Engineer: An arginine on one helix of our target, a helix-turn-helix transcriptional regulator from Leuconostoc, meets side chains from both halves of an antibody Fv.

The target sequence is: MLDQTHYRQMTDEQLKQVTGGHQLPKNLLTLRTGAQLSRRALAEKLNVCTSTIARYEEGKRVPDVDLIIQMAALFNTTCDRMLK

The starting Fv is: VH: QVQLVESGGGVVRPGRSLRLSCAASGFTLSEYIMNWVRQAPGKGLEWVAYIRRNGGKTYYRDSVKGRFTISRDDSKNTLYLQMNSLRTEDTAVYYCAREDVDYIPKGTTGQGFDVWGLGTTVTVSS VL: DIVMTQSPLSLSVTPGEPASISCRSSQSLVGGDPLTDLDWYLQKPGHSPQLLIYLVSNRVSGVPDRFSGSGSGTEYTLKISRVEAEDVGVYYCMQEANDTVTFGQGTKLEIK

This is the structural model for those sequences.
């Protein structure tokens, strides 16, 4: 039996963190500038609008879980480190 | 030598169409975001459209949406601008421009529109 | 769309003297981000535009160090410490925030 409950619970926990008091805006800004990527460059790599990156970093929009996973892979880090 | 050469400009009446081409040499077009920028006589620079690498997502200034289509043929190292329903306010010199967003900062390589063509003139008049 | 407003629109400078061109955006371009997509271009008479400064303050290779860029938020400045005859032309700022690309209206630099 595949552990489908494990995937769901991780997703739900990550969603709770993303909706309450997380540090993603600050951490994304730090990771992006540390990698020497402009917002435009990051937007192209993630296939989103440049304004969407701006809104994530300003705390005006929260990325979905799949996008947080892509960001963690891009920056060679973990979803947990991006959120805390 | 790194070079961009535009062609396809001309004089047309309002409502007609033109297709501009931009031939790239000395570099691989598929590695770059490509832009069209225009300049009306005696006026400043005005961005028209760009096309991303990798799947070719496109963006346009509001005044040309639905009338202009930017495209690229990376196998021919060529950028295009299809201009339909031309208006007198589209009269300008049209430049293509290369943009690299992967490098920040590099010695001899800048970010932004680092290579421009010489432009091709489009005149829309009745 | 973000509107870029340049000041002055025309500038007449004695050779060897400094020049300063400002560019104001209608909304913040992410002030304090050293990777803000704000560039400066020069269009010499009869030529295509050429990139001088990218990401606020980075000179393109071959651009003299008398050119410098600075700014954050809504205000950006291009400075030429000692104007030379070859610097004549029209200077443009450009922003690439939010997938819109907007040029300032240009600043014509002339030698007195």
């Amino acid at each position: 039996m595949l552990d489908q409950t494990h995937y769901r619970q991780m997703t739900d926990e990550q969603l709770k963190q993303v909706t309450g008091g997380h540090q993603l805006p600050k951490n994304l800004l730090t990771l992006r500038t540390g990698a020497q990527l402009s917002r435009r460059a990051l937007a192209e790599k993630l296939n989103v609008c440049t304004s969407t990156i701006a809104r994530y970093e300003e705390g005006k929009r929260v990325p979905d879980v799949d996008l947080i996973i892509q960001m963690a892979a891009l920056f060679n880090t973990t979803c947990d480190r991006m959120l805390k | 030598q790194v070079q961009l050469v535009e062609s396809g400009g001309g004089v047309v009446r309002p409502g007609r169409s033109l297709r501009l081409s931009c031939a790239a040499s000395g570099f691989t077009l598929s590695e770059y975001i490509m832009n069209w920028v225009r300049q009306a006589p005696g006026k400043g620079l005005e961005w028209v459209a760009y096309i991303r690498r990798n799947g070719g997502k496109t963006y346009y200034r509001d005044s040309v949406k639905g009338r202009f289509t930017i495209s690229r043929d990376d196998s021919k190292n060529t950028l295009y601008l299809q201009m339909n329903s031309l208006r007198t306010e589209d009269t300008a010199v049209y430049y293509c421009a290369r943009e690299d967003v992967d490098y920040i900062p590099k010695g001899t390589t800048g970010q932004g529109f680092d290579v421009w063509g010489l432009g091709t003139t489009v005149t829309v008049s009745s | 769309d973000i509107v870029m407003t340049q000041s002055p629109l025309s500038l007449s400078v004695t050779p060897g003297e400094p020049a300063s061109i400002s560019c104001r955006s209608s909304q913040s371009l992410v002030g304090g981000d050293p990777l803000t997509d704000l560039d400066w271009y020069l269009q010499k008479p009869g030529h295509s535009p050429q990139l001088l400064i990218y990401l606020v303050s980075n000179r393109v290779s071959g651009v003299p160090d008398r050119f410098s860029g600075s700014g954050s938020g809504t205000e950006y400045t291009l400075k030429i410490s000692r104007v030379e005859a070859e610097d004549v032309g029209v200077y443009y700022c450009m922003q690439e925030a939010n997938d819109t690309v907007t040029f300032g209206q240009g600043t014509k630099l002339e030698i007195k």

Analyst: That is R40. Every structure and effect here is predicted, with no binding measurements involved. Target residues take no prefix, while H: and L: mark the antibody's heavy and light chains, each numbered sequentially.

Engineer: H:E99 in CDR-H3 lies against R40 and forms a salt bridge with it. Classify H:E99W as affinity-enhancing, affinity-reducing or neutral.

Analyst: Affinity-reducing, by prediction. No reliable bound structure emerges. Tryptophan probably suffers from both its bulk and its lack of a charge to pair with R40.

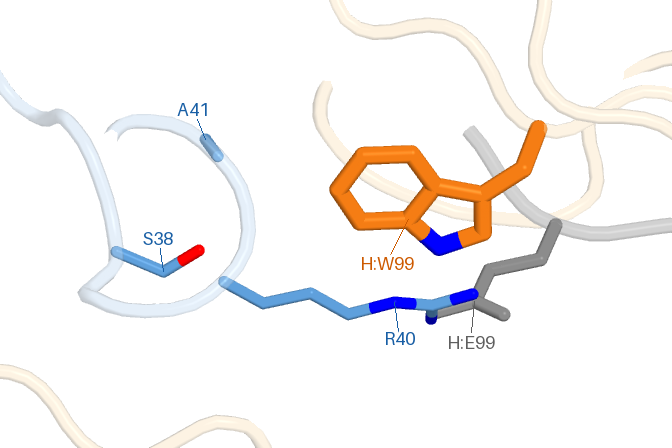
H:E99W near S38, R40 and A41, with the old side chain gray, the new one orange and target residues blue. Here and below, any dashes link polar atoms that lie close in one sampled model; the text counts only contacts that most of the models share.

Engineer: In CDR-H2, H:Y50 touches R40, H:R52 meets E44 and the V48 backbone, and H:R53 salt-bridges E44. H:V101 in CDR-H3 covers R40 and A41. Does H:Y50W/H:R52F/H:R53K/H:V101W do anything to binding?

Analyst: Yes, it is predicted to weaken it greatly, and the pose is uncertain. Three new aromatic side chains may crowd the site, but I cannot single one out.

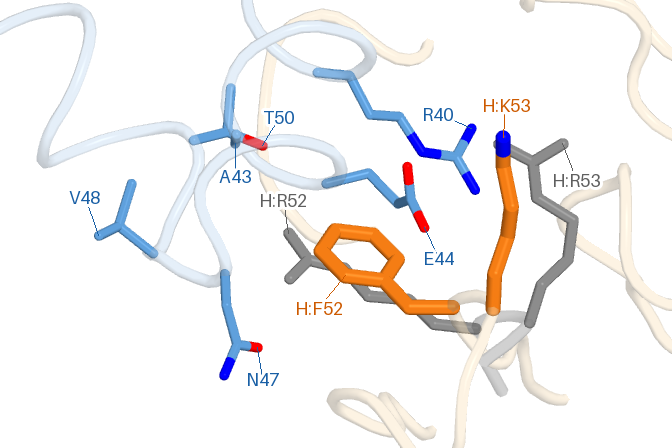
H:R52F/H:R53K near R40, E44 and V48.

Engineer: H:K57 in CDR-H2 grazes N47, and L:L35 in CDR-L1 rests on T33, Q36, L37 and S38. How would you describe the impact of H:R52M/H:K57H/H:V101F/L:L35I?

Analyst: Negative, the predictions suggest. Methionine cannot replace the arginine's hydrogen bond to V48, but with four substitutions and no trustworthy pose, the cause stays open.

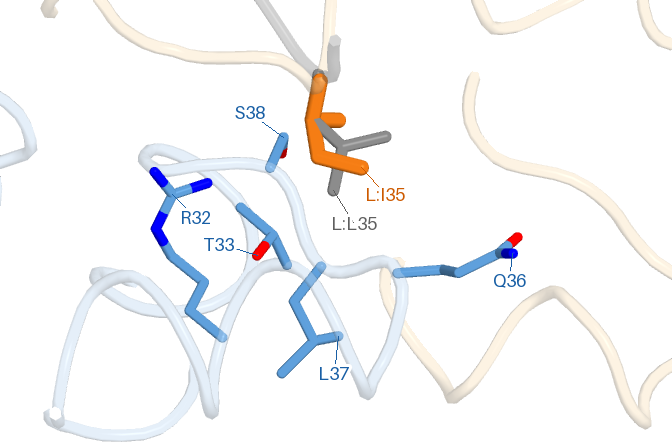
L:L35I near T33, Q36, L37 and S38.

Engineer: H:Y50W/H:R52H replaces the tyrosine on R40 and the arginine on E44 and V48. Does that mutant hold on as well as the start?

Analyst: No, it is expected to hold on far less well, and its placement is unclear. Both mutants containing H:Y50W fare badly, hinting that tryptophan is too large there, although it never appears alone.

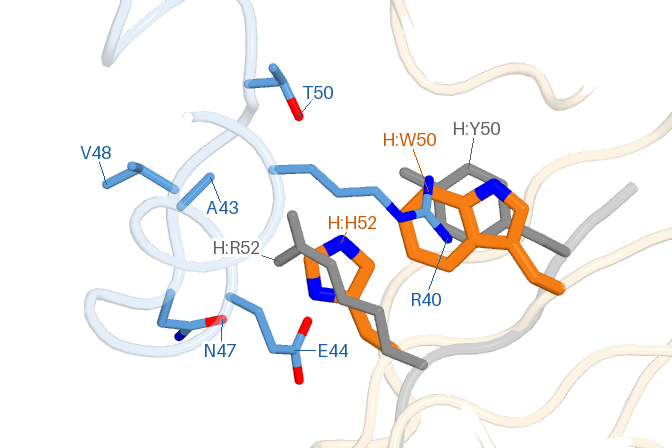
H:Y50W/H:R52H near R40, E44 and V48.

Engineer: Still on the starting design, L:E96 in CDR-L3 salt-bridges R40, and H:R52 bonds to the V48 backbone. How do you classify H:R52N/L:E96A?

Analyst: As affinity-enhancing in the prediction, so it becomes the running best. H:N52 hydrogen-bonds to N47, and L:A96 touches R40 without the bridge. H:K57, H:Y59 and H:V101 gain packing against V48, C49 and E44 respectively, while L:D99 loses some contact with T50. The shorter side chains may let the heavy chain settle closer, though their contributions cannot be separated here.

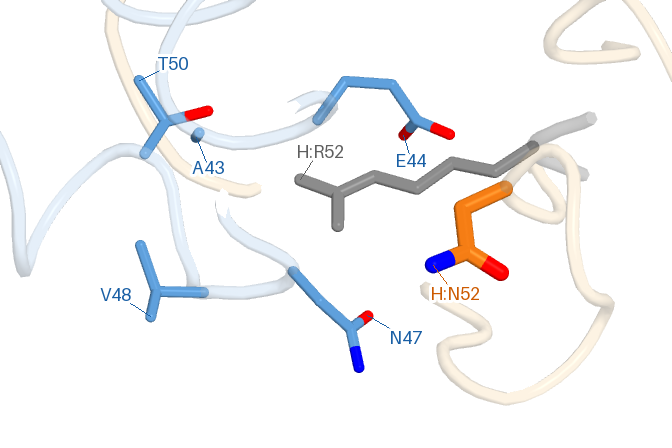
H:R52N near E44, N47 and V48.

Engineer: H:I33 in CDR-H1 leans on E44. L:D99 in CDR-L3 touches C49 and hydrogen-bonds to S51 and the backbone of T50 and S51. Does H:I33R/L:D99T affect binding at all?

Analyst: Yes, computed binding weakens sharply, leaving no dependable pose. Aspartate suits the exposed backbone amides at the start of a helix, and threonine may be a poor replacement. The long arginine could also crowd E44.

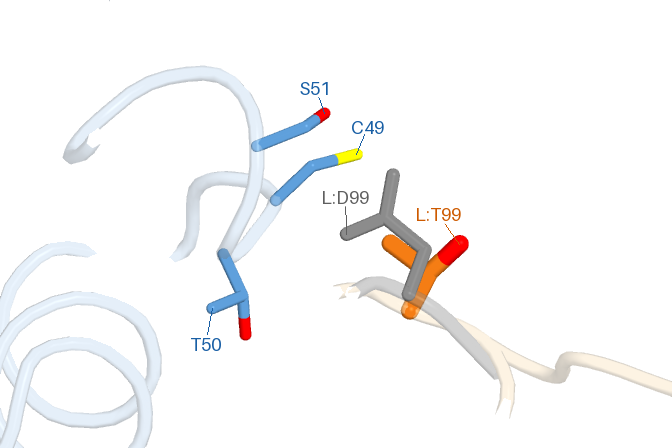
L:D99T overlaid on the earlier design's pose, near C49, T50 and S51.

Engineer: H:K57 now lies against N47 and V48. What is the impact of H:K57V?

Analyst: Negligible, most likely, so lysine stays. Valine keeps the modelled V48 contact, suggesting that a short hydrocarbon side chain is enough in this setting.

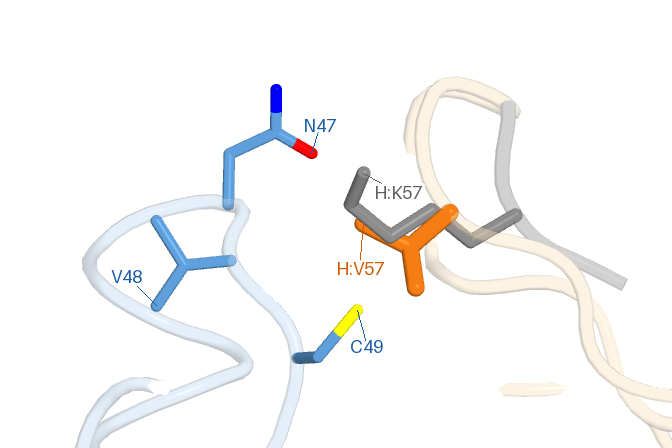
H:K57V near N47, V48 and C49.

Engineer: H:Y103 in CDR-H3 has no consistent target contact, while L:L35 covers T33, Q36 and L37. Does H:Y103G/L:L35F hold on as well as before?

Analyst: Yes, and even better in the prediction, making it the running best. L:F35 extends the packing to S38, and H:N54 gains a hydrogen bond to N47. The broad ring may cover this patch better, or glycine may relax CDR-H3.

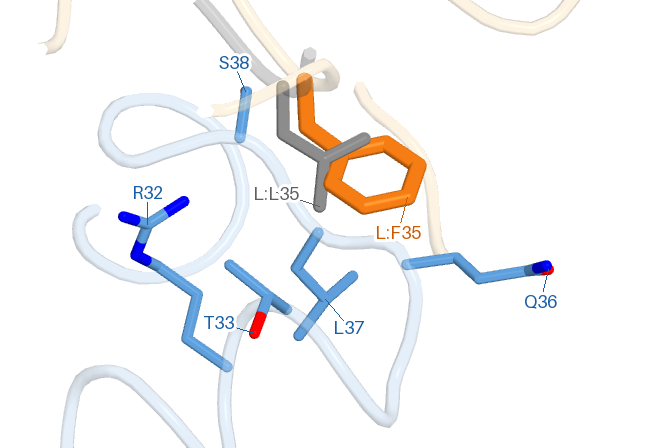
L:L35F near T33, Q36, L37 and S38.

Engineer: H:I33 still leans on E44. Is H:I33A enhancing, reducing or neutral?

Analyst: Neutral for predicted affinity, and it is not kept. Alanine hardly reaches E44, and L:D37 loses its bond to the R40 backbone. H:Y50 gains a hydrogen bond to E44, which may compensate.

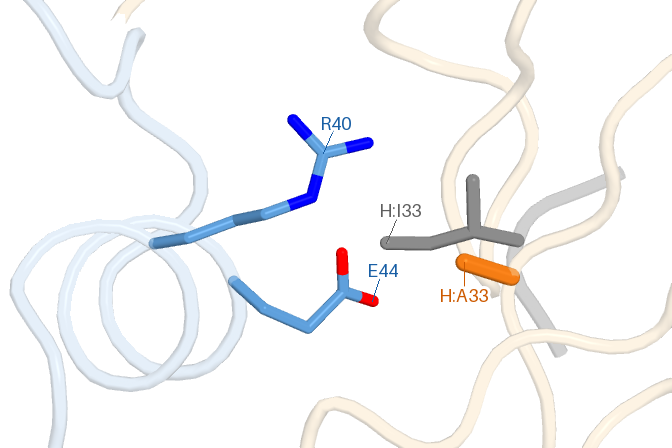
H:I33A near R40 and E44.

Engineer: L:D99 bonds to T50 and S51, and nearby L:V101 just brushes R40. Does L:D99H/L:V101E change binding?

Analyst: Yes, it is expected to weaken it severely, and the new contacts cannot be placed. Both mutants lacking L:D99 drop steeply, which suggests its carboxylate matters, though each carries another substitution that could be responsible.

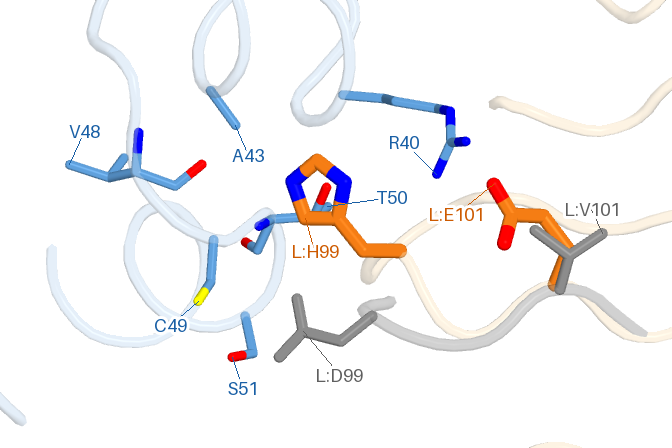
L:D99H/L:V101E overlaid on the earlier design's pose, near R40, T50 and S51.

Engineer: H:K57 contacts N47 and V48, and L:A96 contacts R40. How would you describe the impact of H:K57R/L:A96E?

Analyst: Probably negligible, as modelled, so the running best stands. The R40 salt bridge returns, H:R57 bonds to N47 and L:D99 reaches C49. However, H:N54 loses its N47 bond and L:D37 its packing with R40, so gains and losses may cancel.

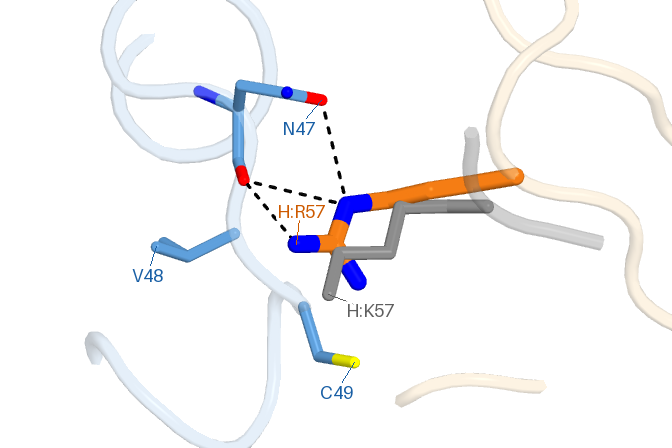
H:K57R near N47, V48 and C49.

Engineer: H:N52 bonds to N47, H:E99 salt-bridges R40, H:G103 has no regular partner, and L:D33 in CDR-L1 salt-bridges R32 and touches T33. Does H:N52D/H:E99D/H:G103R/L:D33S keep its hold?

Analyst: No, its predicted hold is much poorer, with no convincing pose. Both salt bridges are plausibly at risk, since aspartate has less reach toward R40 and serine offers R32 no charge. The other substitutions may contribute too.

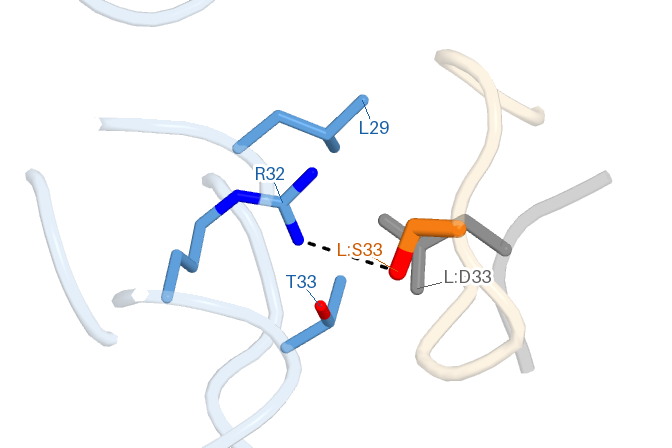
L:D33S near L29, R32 and T33.

Engineer: H:R53 holds E44 through packing, a salt bridge and its own backbone. L:N98 in CDR-L3 skims R40 and T50. Classify H:R53K/L:N98D.

Analyst: Neutral, by prediction, and it is not carried forward. Lysine keeps the packing and backbone bond, while L:D98 remains peripheral. The salt bridge and the bond from H:N54 to N47 disappear, so neither seems essential here.

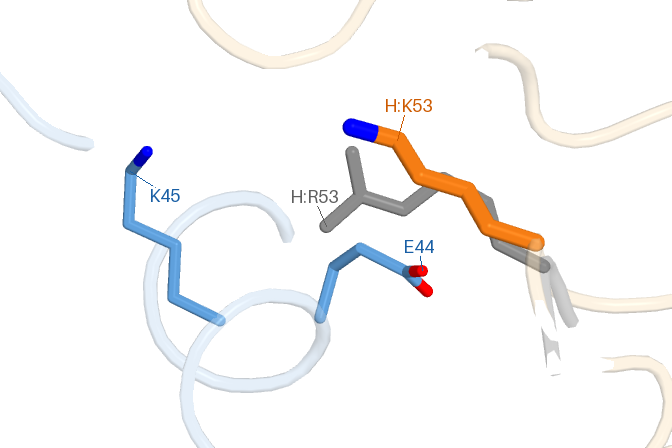
H:R53K near E44 and K45.

Engineer: H:E99 pairs with the charge of R40, which L:V101 only grazes. Does H:E99Q/L:V101Y do anything to binding?

Analyst: Yes, modelled binding becomes far weaker. L:Y101 packs and hydrogen-bonds with R40, and the L:A96 backbone bonds to it too, but H:Q99 scarcely reaches it. H:Y50 loses its R40 packing, L:D37 its R40 backbone bond and L:V30 its R39 contact, while L:D33 nears the like-charged E57. I infer that neutral partners replace the salt bridge poorly, or that tyrosine displaces its neighbors.

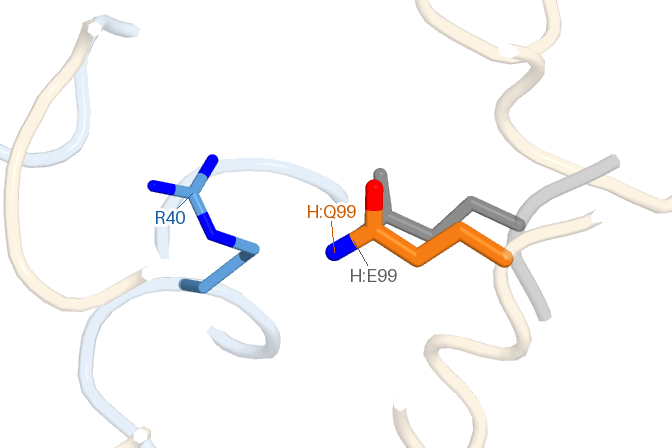
H:E99Q beside R40.

Engineer: H:Q111 in CDR-H3 hydrogen-bonds to S38. What impact does H:Q111Y have?

Analyst: Positive, according to the prediction, and it becomes the running best. Tyrosine bonds to the backbone of Q36 and S38 and rests against A41. This lone substitution earns the credit, probably because it combines a polar tip with a ring that can pack.

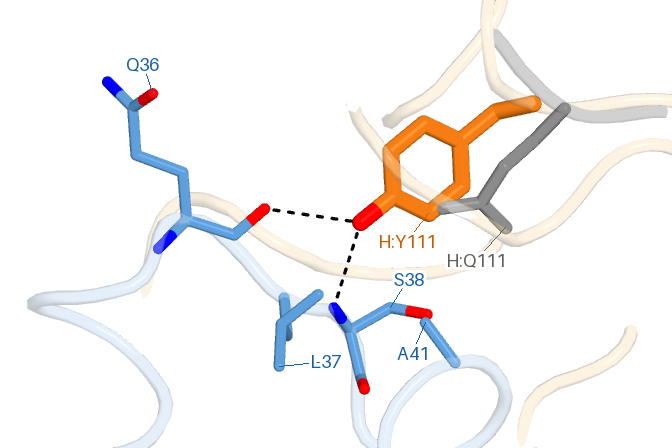
H:Q111Y near Q36, S38 and A41.

Engineer: In this design H:K57 sits against V48. Does H:K57V hold on as well as the running best?

Analyst: No, it is predicted to hold on less well, although valine touches both N47 and V48. The contacts do not explain the loss. The same substitution is neutral in the earlier design, so its effect appears to depend on the surrounding sequence.

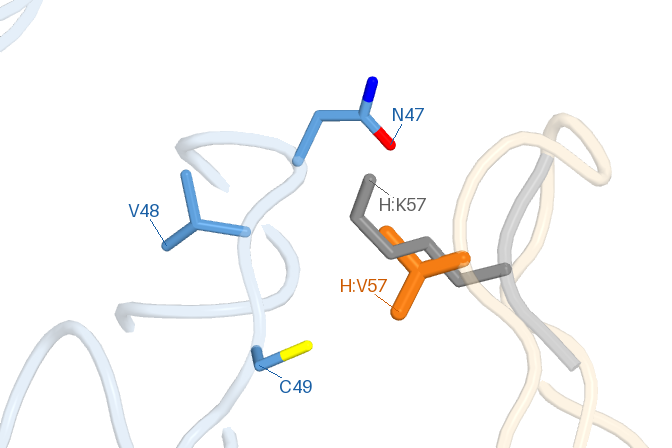
H:K57V beside N47, V48 and C49.

Engineer: H:N52 bonds to N47, and H:V101 covers R40, A41 and E44. Which class does H:N52R/H:V101L fall into?

Analyst: Neutral in computed affinity, so neither substitution is kept. Arginine regains E44 and the V48 backbone, and L:D99 reaches C49, but leucine misses E44 and H:K57 leaves V48. It looks like an even trade.

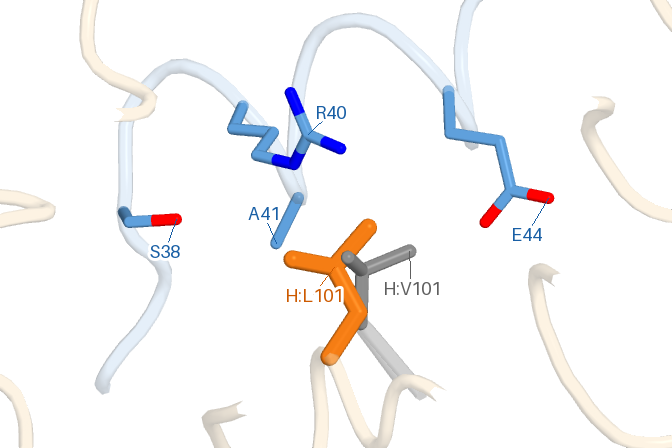
H:V101L near R40, A41 and E44.

Engineer: In CDR-H3, H:D102 lightly touches L37 and K45, and H:K106 has no persistent contact. Nor does L:V30 in CDR-L1 now, while L:N98 skims R40 and T50. Does H:D102P/H:K106L/L:V30G/L:N98Q alter binding?

Analyst: Yes, it is predicted to strengthen it, and all four substitutions are kept. H:P102 nestles against L37 and A41, and its backbone bonds to K45. H:L106 makes no lasting contact, L:G30 grazes R39 and L:Q98 stays peripheral. Proline may suit this nonpolar patch and stiffen the loop, but its effect is not isolated.

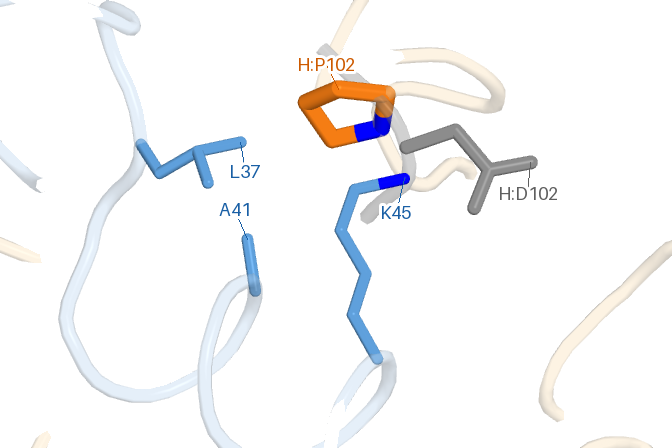
H:D102P near L37, A41 and K45.

Engineer: Which design is best overall?

Analyst: That one, carrying H:R52N/H:D102P/H:Y103G/H:K106L/H:Q111Y and L:V30G/L:L35F/L:E96A/L:N98Q. It is predicted to bind far better than the start, with a confidently modelled interface.

Its sequence is: VH: QVQLVESGGGVVRPGRSLRLSCAASGFTLSEYIMNWVRQAPGKGLEWVAYINRNGGKTYYRDSVKGRFTISRDDSKNTLYLQMNSLRTEDTAVYYCAREDVPGIPLGTTGYGFDVWGLGTTVTVSS VL: DIVMTQSPLSLSVTPGEPASISCRSSQSLGGGDPFTDLDWYLQKPGHSPQLLIYLVSNRVSGVPDRFSGSGSGTEYTLKISRVEAEDVGVYYCMQAAQDTVTFGQGTKLEIK

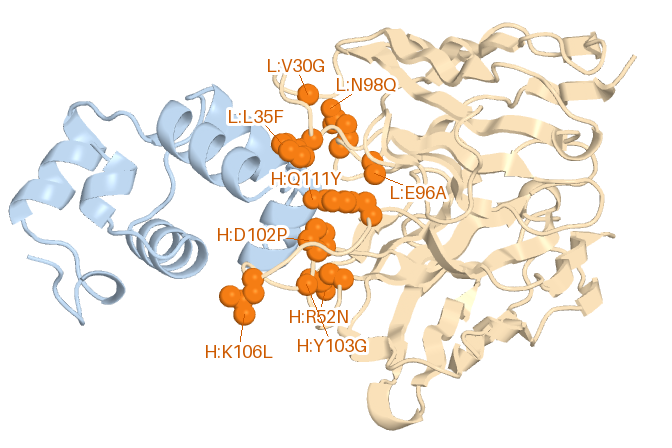
The final complex, with the target pale blue, the binder pale orange and side chains that differ from the start as orange spheres.

Engineer: So what does this target want from a binder?

Analyst: The predictions favor a glutamate, H:E99, paired with R40, with H:Y50, L:D37 and L:A96 packed around that arginine. A second salt bridge from L:E96 appears optional. They also favor keeping two aspartates, L:D33 for R32 and L:D99 for T50 and S51, though that evidence comes from combined substitutions.

Along the stretch from T33 to A41, the favored designs place rings: L:F35, H:P102 and, with the clearest support, H:Y111. Around E44, N47 and V48 there is more latitude, with H:I33, H:R53 and H:V101 providing packing, H:N52 a polar partner for N47, and H:K57 a safer choice than valine.

The predictions argue against shortening or neutralizing the key acids, and against adding bulky aromatics around R40, since every mutant that does either fares worse.